Biochemist: The site on this hemerythrin-like domain-containing protein is mostly helical, with hydrophobic side chains lying among acidic ones. How does a nanobody cover the greasy parts without stranding the charges?

Target sequence: MMWKEKYKIGVPLVDQQHEELFKRVSEFIQTVQKKGIWTEKLDKVKETMAFMQEYVVVHFHDEEVYQEEVEYPERESHKQDHTQFKEAVGNYVNRFKEEGYSEELVQEFSGKLVAWLIMHVAAKDQKIGEYVDAQERGEL

Starting nanobody: EVQLVESGGGQVETGGSLRLSCQASGSISRFIAMAWFRQRPGKEREFVATIWRIRDSTTYGSSVKGRFTISRDNAKSTVYLQMNSLKPEDTAVYYCYAQLRRRASWGQGTQVTVSS

Structure prediction before any mutation:
């Protein structure tokens, strides 16, 4: 999974957090897909899961506060998207506890994580930058 | 253009404390957020702490949570980073950051070195 400059929304705090998130997800995917004994990967998988759970909360909080500061009209809908993703991650955490860290379950989670992150950043978060740019030009 | 100047860096032993200051060239009340980032040797710049204008809401990076505290003083146009229980891995150049609605400003950085 590759970070792309076009994913930037032009808010360096948020852009830095998005880039770090993409980097960590890419490292996670590489670990899961690397050839080798699955049990030797588990510590890295668990470490990455803990990072993702904590970092997503920090990132969503900062992004939501930014949206509040700039009075982004769709901020409540966007906040609901964040809540739904946090719930989805929580459901996977529960499944890991009940079923274990099977390679298949971890790969399923990693695919959903990648898809959500790209669509969220490339589609939803881009609209925040577009809104602020329009405000700066006096169009709203 | 806003100027940000960091101070308070230096050398300290493991377990020690330092307080970084960031002086802005104008009122900081117009910034929607102020933050600290750091760049450790051989690493990319990483997030440390943010304080938002709304409700003085704060967030911290996982490696510093519970040890570092960000605060602001609007009257002095200054943002602080109180760093306690310092570890060698906290050795870095620390950068002040200020966010307007779209644009941002960065300071030049101040070196913090934590010896074993």
């Amino acid at each position: 999974m590759m970070w792309k400059e076009k994913y930037k929304i032009g808010v360096p705090l948020v852009d830095q957090q998005h880039e770090e998130l993409f980097k960590r997800v890419s490292e996670f995917i590489q670990t899961v897909q690397k050839k080798g004994i699955w049990t030797e990967k588990l510590d890295k998988v668990k470490e990455t899961m803990a990072f993702m759970q904590e970092y997503v909360v920090v990132h969503f909080h900062d992004e939501e506060v930014y949206q509040e500061e700039v009075e982004y009209p769709e901020r409540e809908s966007h906040k609901q998207d964040h809540t739904q993703f946090k719930e989805a991650v929580g459901n996977y955490v529960n499944r890991f506890k009940e079923e274990g860290y099977s390679e298949e379950l971890v790969q399923e989670f990693s695919g959903k994580l990648v898809a959500w992150l790209i669509m969220h950043v490339a589609a939803k978060d881009q609209k925040i930058g577009e809104y602020v740019d329009a405000q700066e030009r006096g169009e709203l | 253009e806003v100027q940000l100047v960091e101070s308070g860096g230096g050398q300290v032993e493991t377990g020690g404390s330092l307080r970084l200051s960031c002086q802005a060239s104008g009122s900081i009340s117009r910034f929607i957020a102020m933050a600290w980032f750091r760049q450790r040797p051989g690493k990319e710049r990483e997030f440390v702490a943010t304080i938002w204008r709304i409700r003085d809401s704060t967030t911290y990076g996982s490696s510093v949570k519970g040890r570092f505290t960000i605060s602001r003083d609007n009257a002095k146009s200054t943002v602080y980073l109180q760093m306690n229980s310092l570890k060698p891995e906290d050795t870095a150049v620390y950068y002040c950051y200020a966010q307007l609605r779209r644009r941002a400003s960065w300071g030049q950085g101040t070196q913090v070195t934590v010896s074993s």

Structural biologist: The structures and outcomes are all computed, and no experiment supports them. Numbering runs sequentially along each chain, with no antibody scheme. At the start, the binder's framework lies against target L13 and Q16, CDR2 covers the helix from V58 to E69, and CDR3 reaches the loop at I9 and the helix around D133.

Biochemist: The first mutant has I54D and S57N in CDR2, with R102Y in CDR3. What happens?

Structural biologist: Predicted binding is essentially unchanged, so the start remains the working design. Binder position 54 lets go of target E68 and E69, and R55 loses its salt bridge to E68, while N57 hydrogen-bonds to target H61. Y102 trades arginine's salt bridge with target D133 for packing around V70, V132 and E136. Gains and losses may cancel.

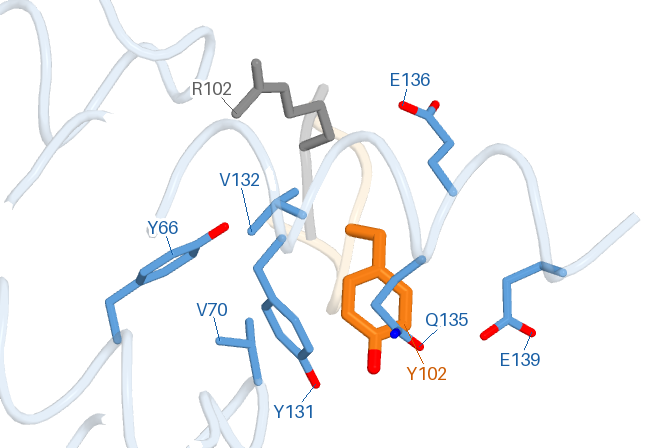
R102Y near target V70, V132 and E136, with the old side chain gray, the new one orange and target residues blue. Here and below, any dashes link polar atoms that lie close in one sampled model; the description keeps to bonds found in a majority of the models.

Biochemist: What about L100K, R103H and A104L, all in CDR3?

Structural biologist: They are predicted to strengthen binding, and all are carried forward. Positions 100 and 103 have no lasting target contact before or after. L104 rests on target P12 as alanine did, offering more hydrophobic surface. Binder F37 moves from target L13 and Q16 to P12, and Q99 hydrogen-bonds to the target's G10 backbone. No single edit can take the credit.

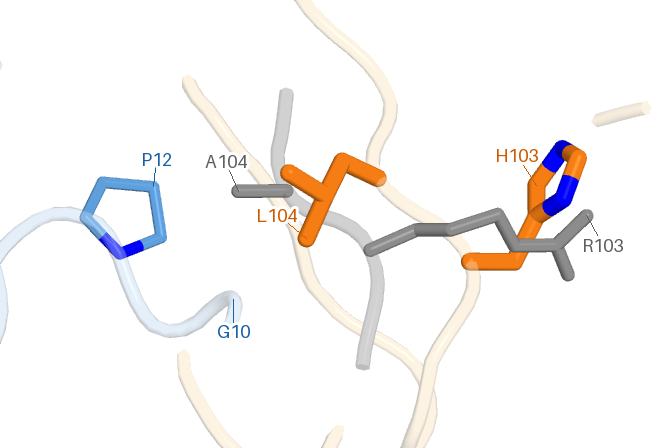
A104L and R103H, with target G10 and P12.

Biochemist: And R55F and T59F in CDR2, together with R102E?

Structural biologist: Predicted binding is much weaker. The binder's salt bridges from R55 to E68 and R102 to D133 vanish, as does T59's hydrogen bond to D62. It docks differently, with F55 on target A50, F59 on E20 and K23, and E102 on H61. Removing so many partners for the target's acids plausibly undoes the original fit.

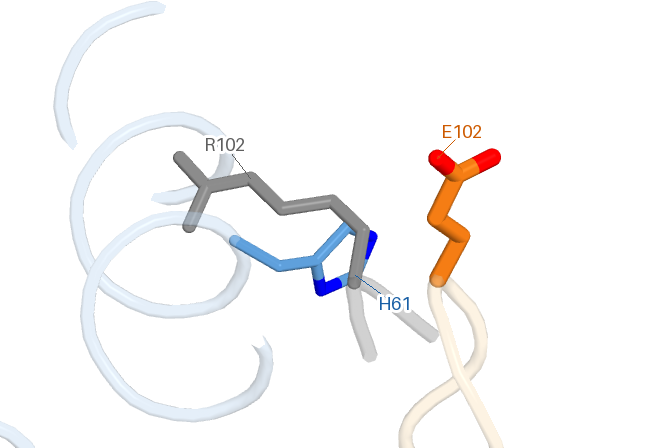
R102E and target H61, with the earlier binder overlaid on the mutant's pose.

Biochemist: How does Y97H, at the base of CDR3, fare?

Structural biologist: It is predicted to bind better and joins the working design. Tyrosine sat against target P12, whereas histidine only grazes it here. A smaller ring may fit more easily, but the contacts don't explain the gain.

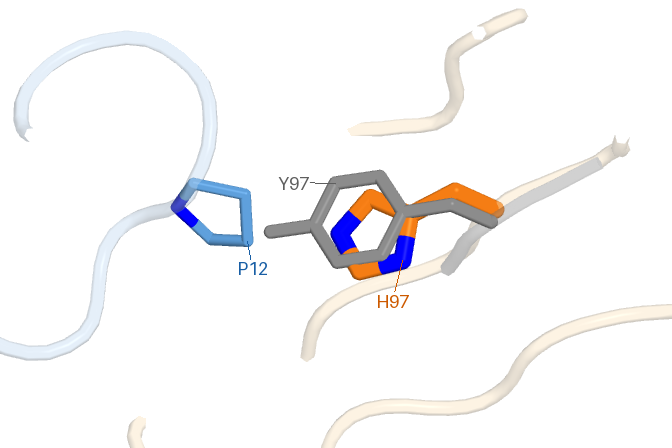
Y97H beside target P12.

Biochemist: Suppose I32R in CDR1 comes with I54G and S57R?

Structural biologist: That mutant is far less likely to bind, by the model. Binder I32 lay on target Y66 and E69, I54 on E68 and E69, and S57 hydrogen-bonded to H61. No reliable pose emerges, so the new contacts are unknown. Extra positive charge seems insufficient, even on an acidic surface.

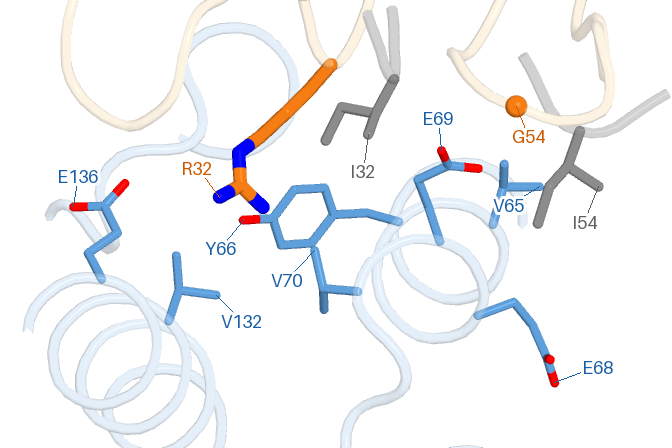
I32R and I54G, with target Y66, E68 and E69.

Biochemist: What of I32P, with T50E and R53P in CDR2?

Structural biologist: Predicted binding is sharply reduced. Before, binder I32 touched target Y66 and E69, T50 touched L13, and R53 formed a salt bridge with E69. The mutant cannot be placed with confidence. Prolines may distort the loops, and glutamate adds charge beside a leucine, but these causes can't be separated.

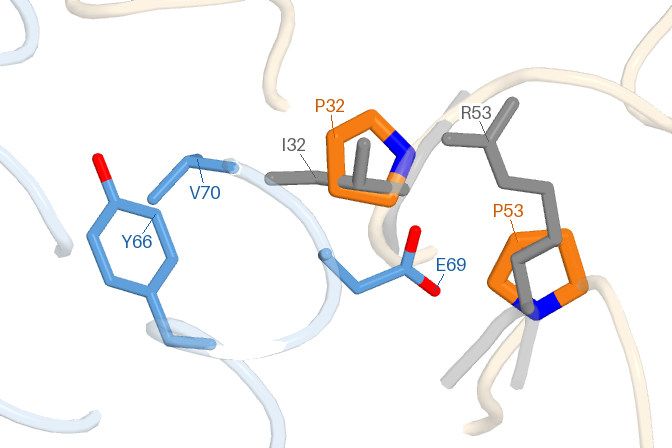
I32P and R53P near target Y66, E69 and V70, with the mutant overlaid on the earlier pose.

Biochemist: And A33L, in CDR1?

Structural biologist: Predicted binding is improved, and the edit is kept. Alanine had no stable target contact, while leucine just reaches target V11. Binder W52 also gains packing on target E69, so the larger side chain may help by settling its neighbors.

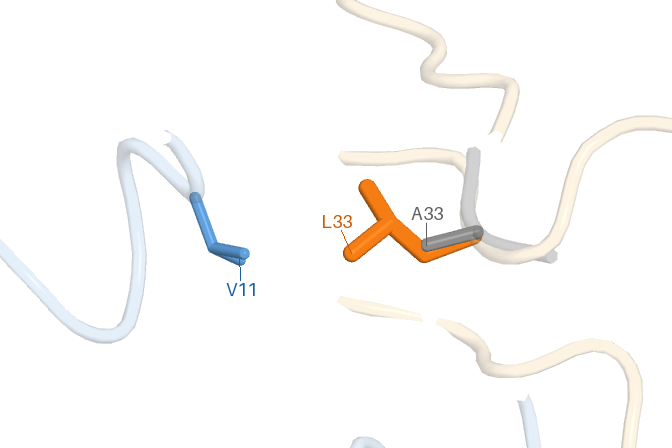
A33L beside target V11.

Biochemist: Does D56S in CDR2 change anything?

Structural biologist: Predicted binding stays about level, and the working design keeps D56. Neither side chain makes steady contact with the target, which probably explains why removing the charge matters little.

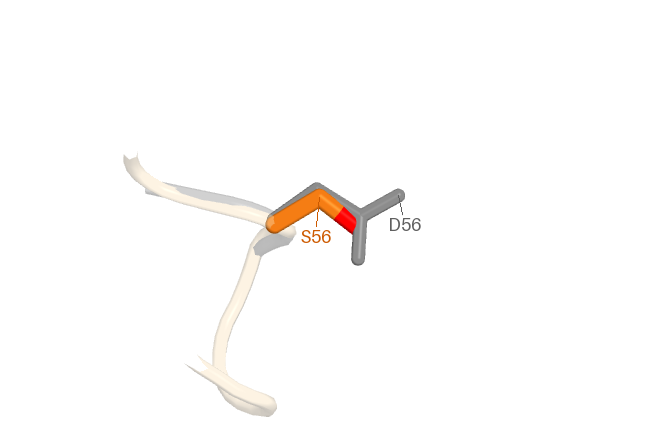
D56S, with no target residue close enough to draw.

Biochemist: What does T50K do?

Structural biologist: It is predicted to weaken binding greatly. Threonine sat against target L13, while lysine forms a salt bridge with target D62. The pose shifts, and framework residues F37, R45 and F47 lose their holds on target P12, Q16 and L13, respectively. The new ion pair apparently costs more in fit than it returns.

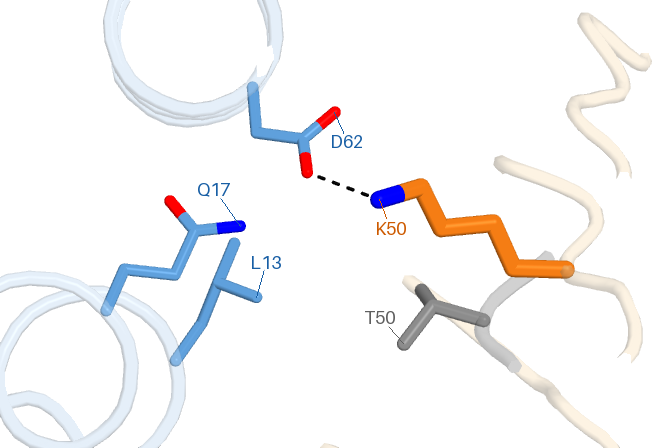
T50K among target L13, Q17 and D62.

Biochemist: How about R53Y and R55K, plus R101G in CDR3?

Structural biologist: This mutant is predicted to bind far worse. Y53 merely brushes target E69, where arginine made a salt bridge. K55 keeps the charge but not the bridge to target E68. G101 gives up packing on target V70 and a hydrogen bond to Q135. Arginine's reach may matter, though the losses come together.

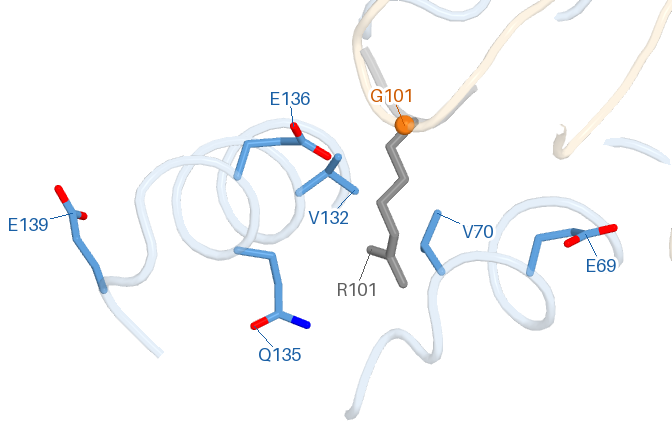
R101G near target V70, Q135 and E136.

Biochemist: And T50N with R102E and L104W?

Structural biologist: Predicted binding is much weaker. N50 still touches target L13, but W104 leaves P12 and only skims G10. E102 places a negative charge beside target D133, formerly arginine's salt-bridge partner. Repulsion is a likely contributor, though the bulky tryptophan could share the blame.

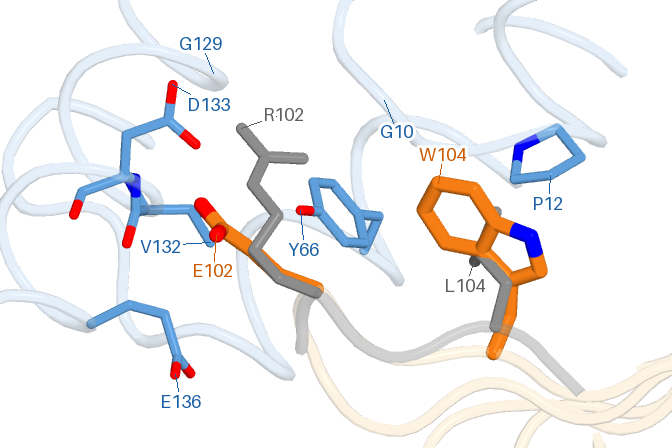
R102E and L104W, with target G10, P12 and D133.

Biochemist: What about R55D alone?

Structural biologist: It is predicted to weaken binding. The salt bridge to target E68 goes, and aspartate scarcely touches H61 and V65. Binder W52 and R53 each lose a contact with target E69. The first mutant lost the same bridge with no net cost, so an acid on this acidic face may be part of the trouble.

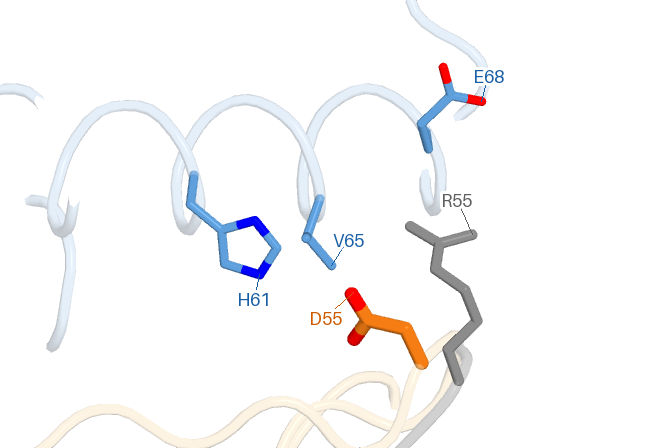
R55D near target H61, V65 and E68.

Biochemist: And I32A?

Structural biologist: Predicted binding is about the same, so I32 stays. Alanine keeps touching target E69 but loses Y66, and binder W52, R53 and I54 each shed a contact with E69. Isoleucine's bulk therefore seems dispensable.

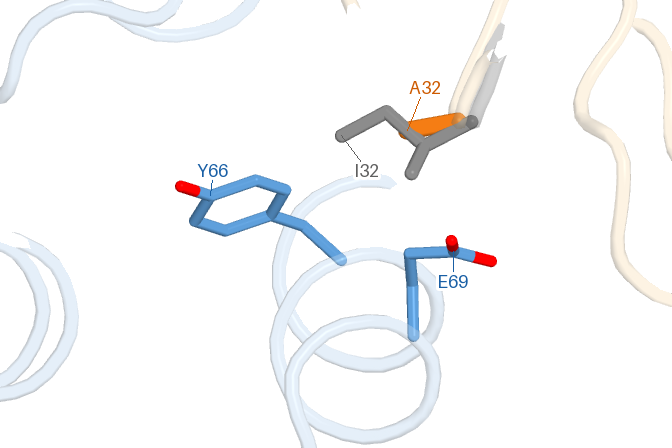
I32A beside target Y66 and E69.

Biochemist: What comes of I54L?

Structural biologist: Predicted binding hardly changes, and the edit is not adopted. Leucine preserves the packing on target E68 and E69 and the backbone hydrogen bond to E69. It adds V65, while binder W52 and R53 each lose an E69 contact. Either isomer seems to fit.

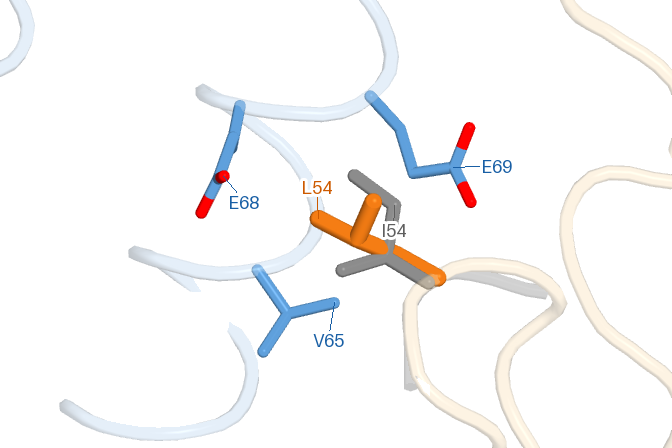
I54L against target V65, E68 and E69.

Biochemist: And R102G?

Structural biologist: The mutant is much less likely to bind, by the model. Arginine hydrogen-bonded to the target backbone at I9 and G129, lay against V132 and E136, and paired with D133. Glycine retains only a faint touch on E136. Since tyrosine was tolerated alongside other edits, filling this space may matter as well as charge.

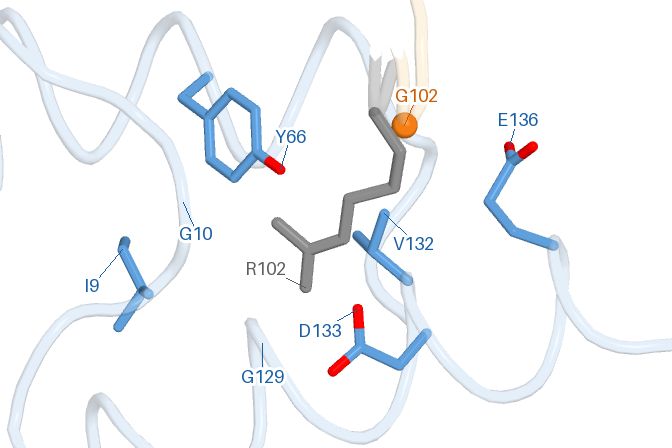
R102G near target I9, G129, V132, D133 and E136.

Biochemist: Which design comes out best overall?

Structural biologist: The one carrying A33L, Y97H, L100K, R103H and A104L. It is predicted to bind far better than the start, with a confidently modelled interface.

Final sequence: EVQLVESGGGQVETGGSLRLSCQASGSISRFILMAWFRQRPGKEREFVATIWRIRDSTTYGSSVKGRFTISRDNAKSTVYLQMNSLKPEDTAVYYCHAQKRRHLSWGQGTQVTVSS

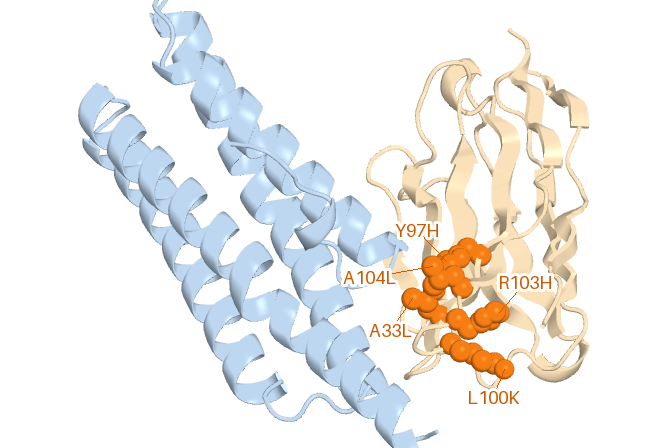
The final complex, with the target pale blue, the binder pale orange and side chains that differ from the start as orange spheres.

Biochemist: So what does this target want from a binder?

Structural biologist: The predictions favor hydrophobic cover for target P12 and L13, supplied by binder F37, F47, L104 and W106, with W52 spanning L13, V65 and Y66. They prefer histidine to tyrosine at binder position 97, leucine to alanine at 33, and a compact, uncharged threonine at 50.

Around that core, binder R53, R55 and R102 pair with target E69, E68 and D133, while T59 and R101 hydrogen-bond to D62 and Q135. Single edits support the arginines at 55 and especially 102; the case for 53, 59 and 101 rests on combined edits. Positions 32, 54 and 56 tolerate alanine, leucine and serine, respectively. The predictions argue against glycine at 102, aspartate at 55, probably glutamate at 102, and lysine at 50, whose salt bridge comes at the expense of the framework's fit.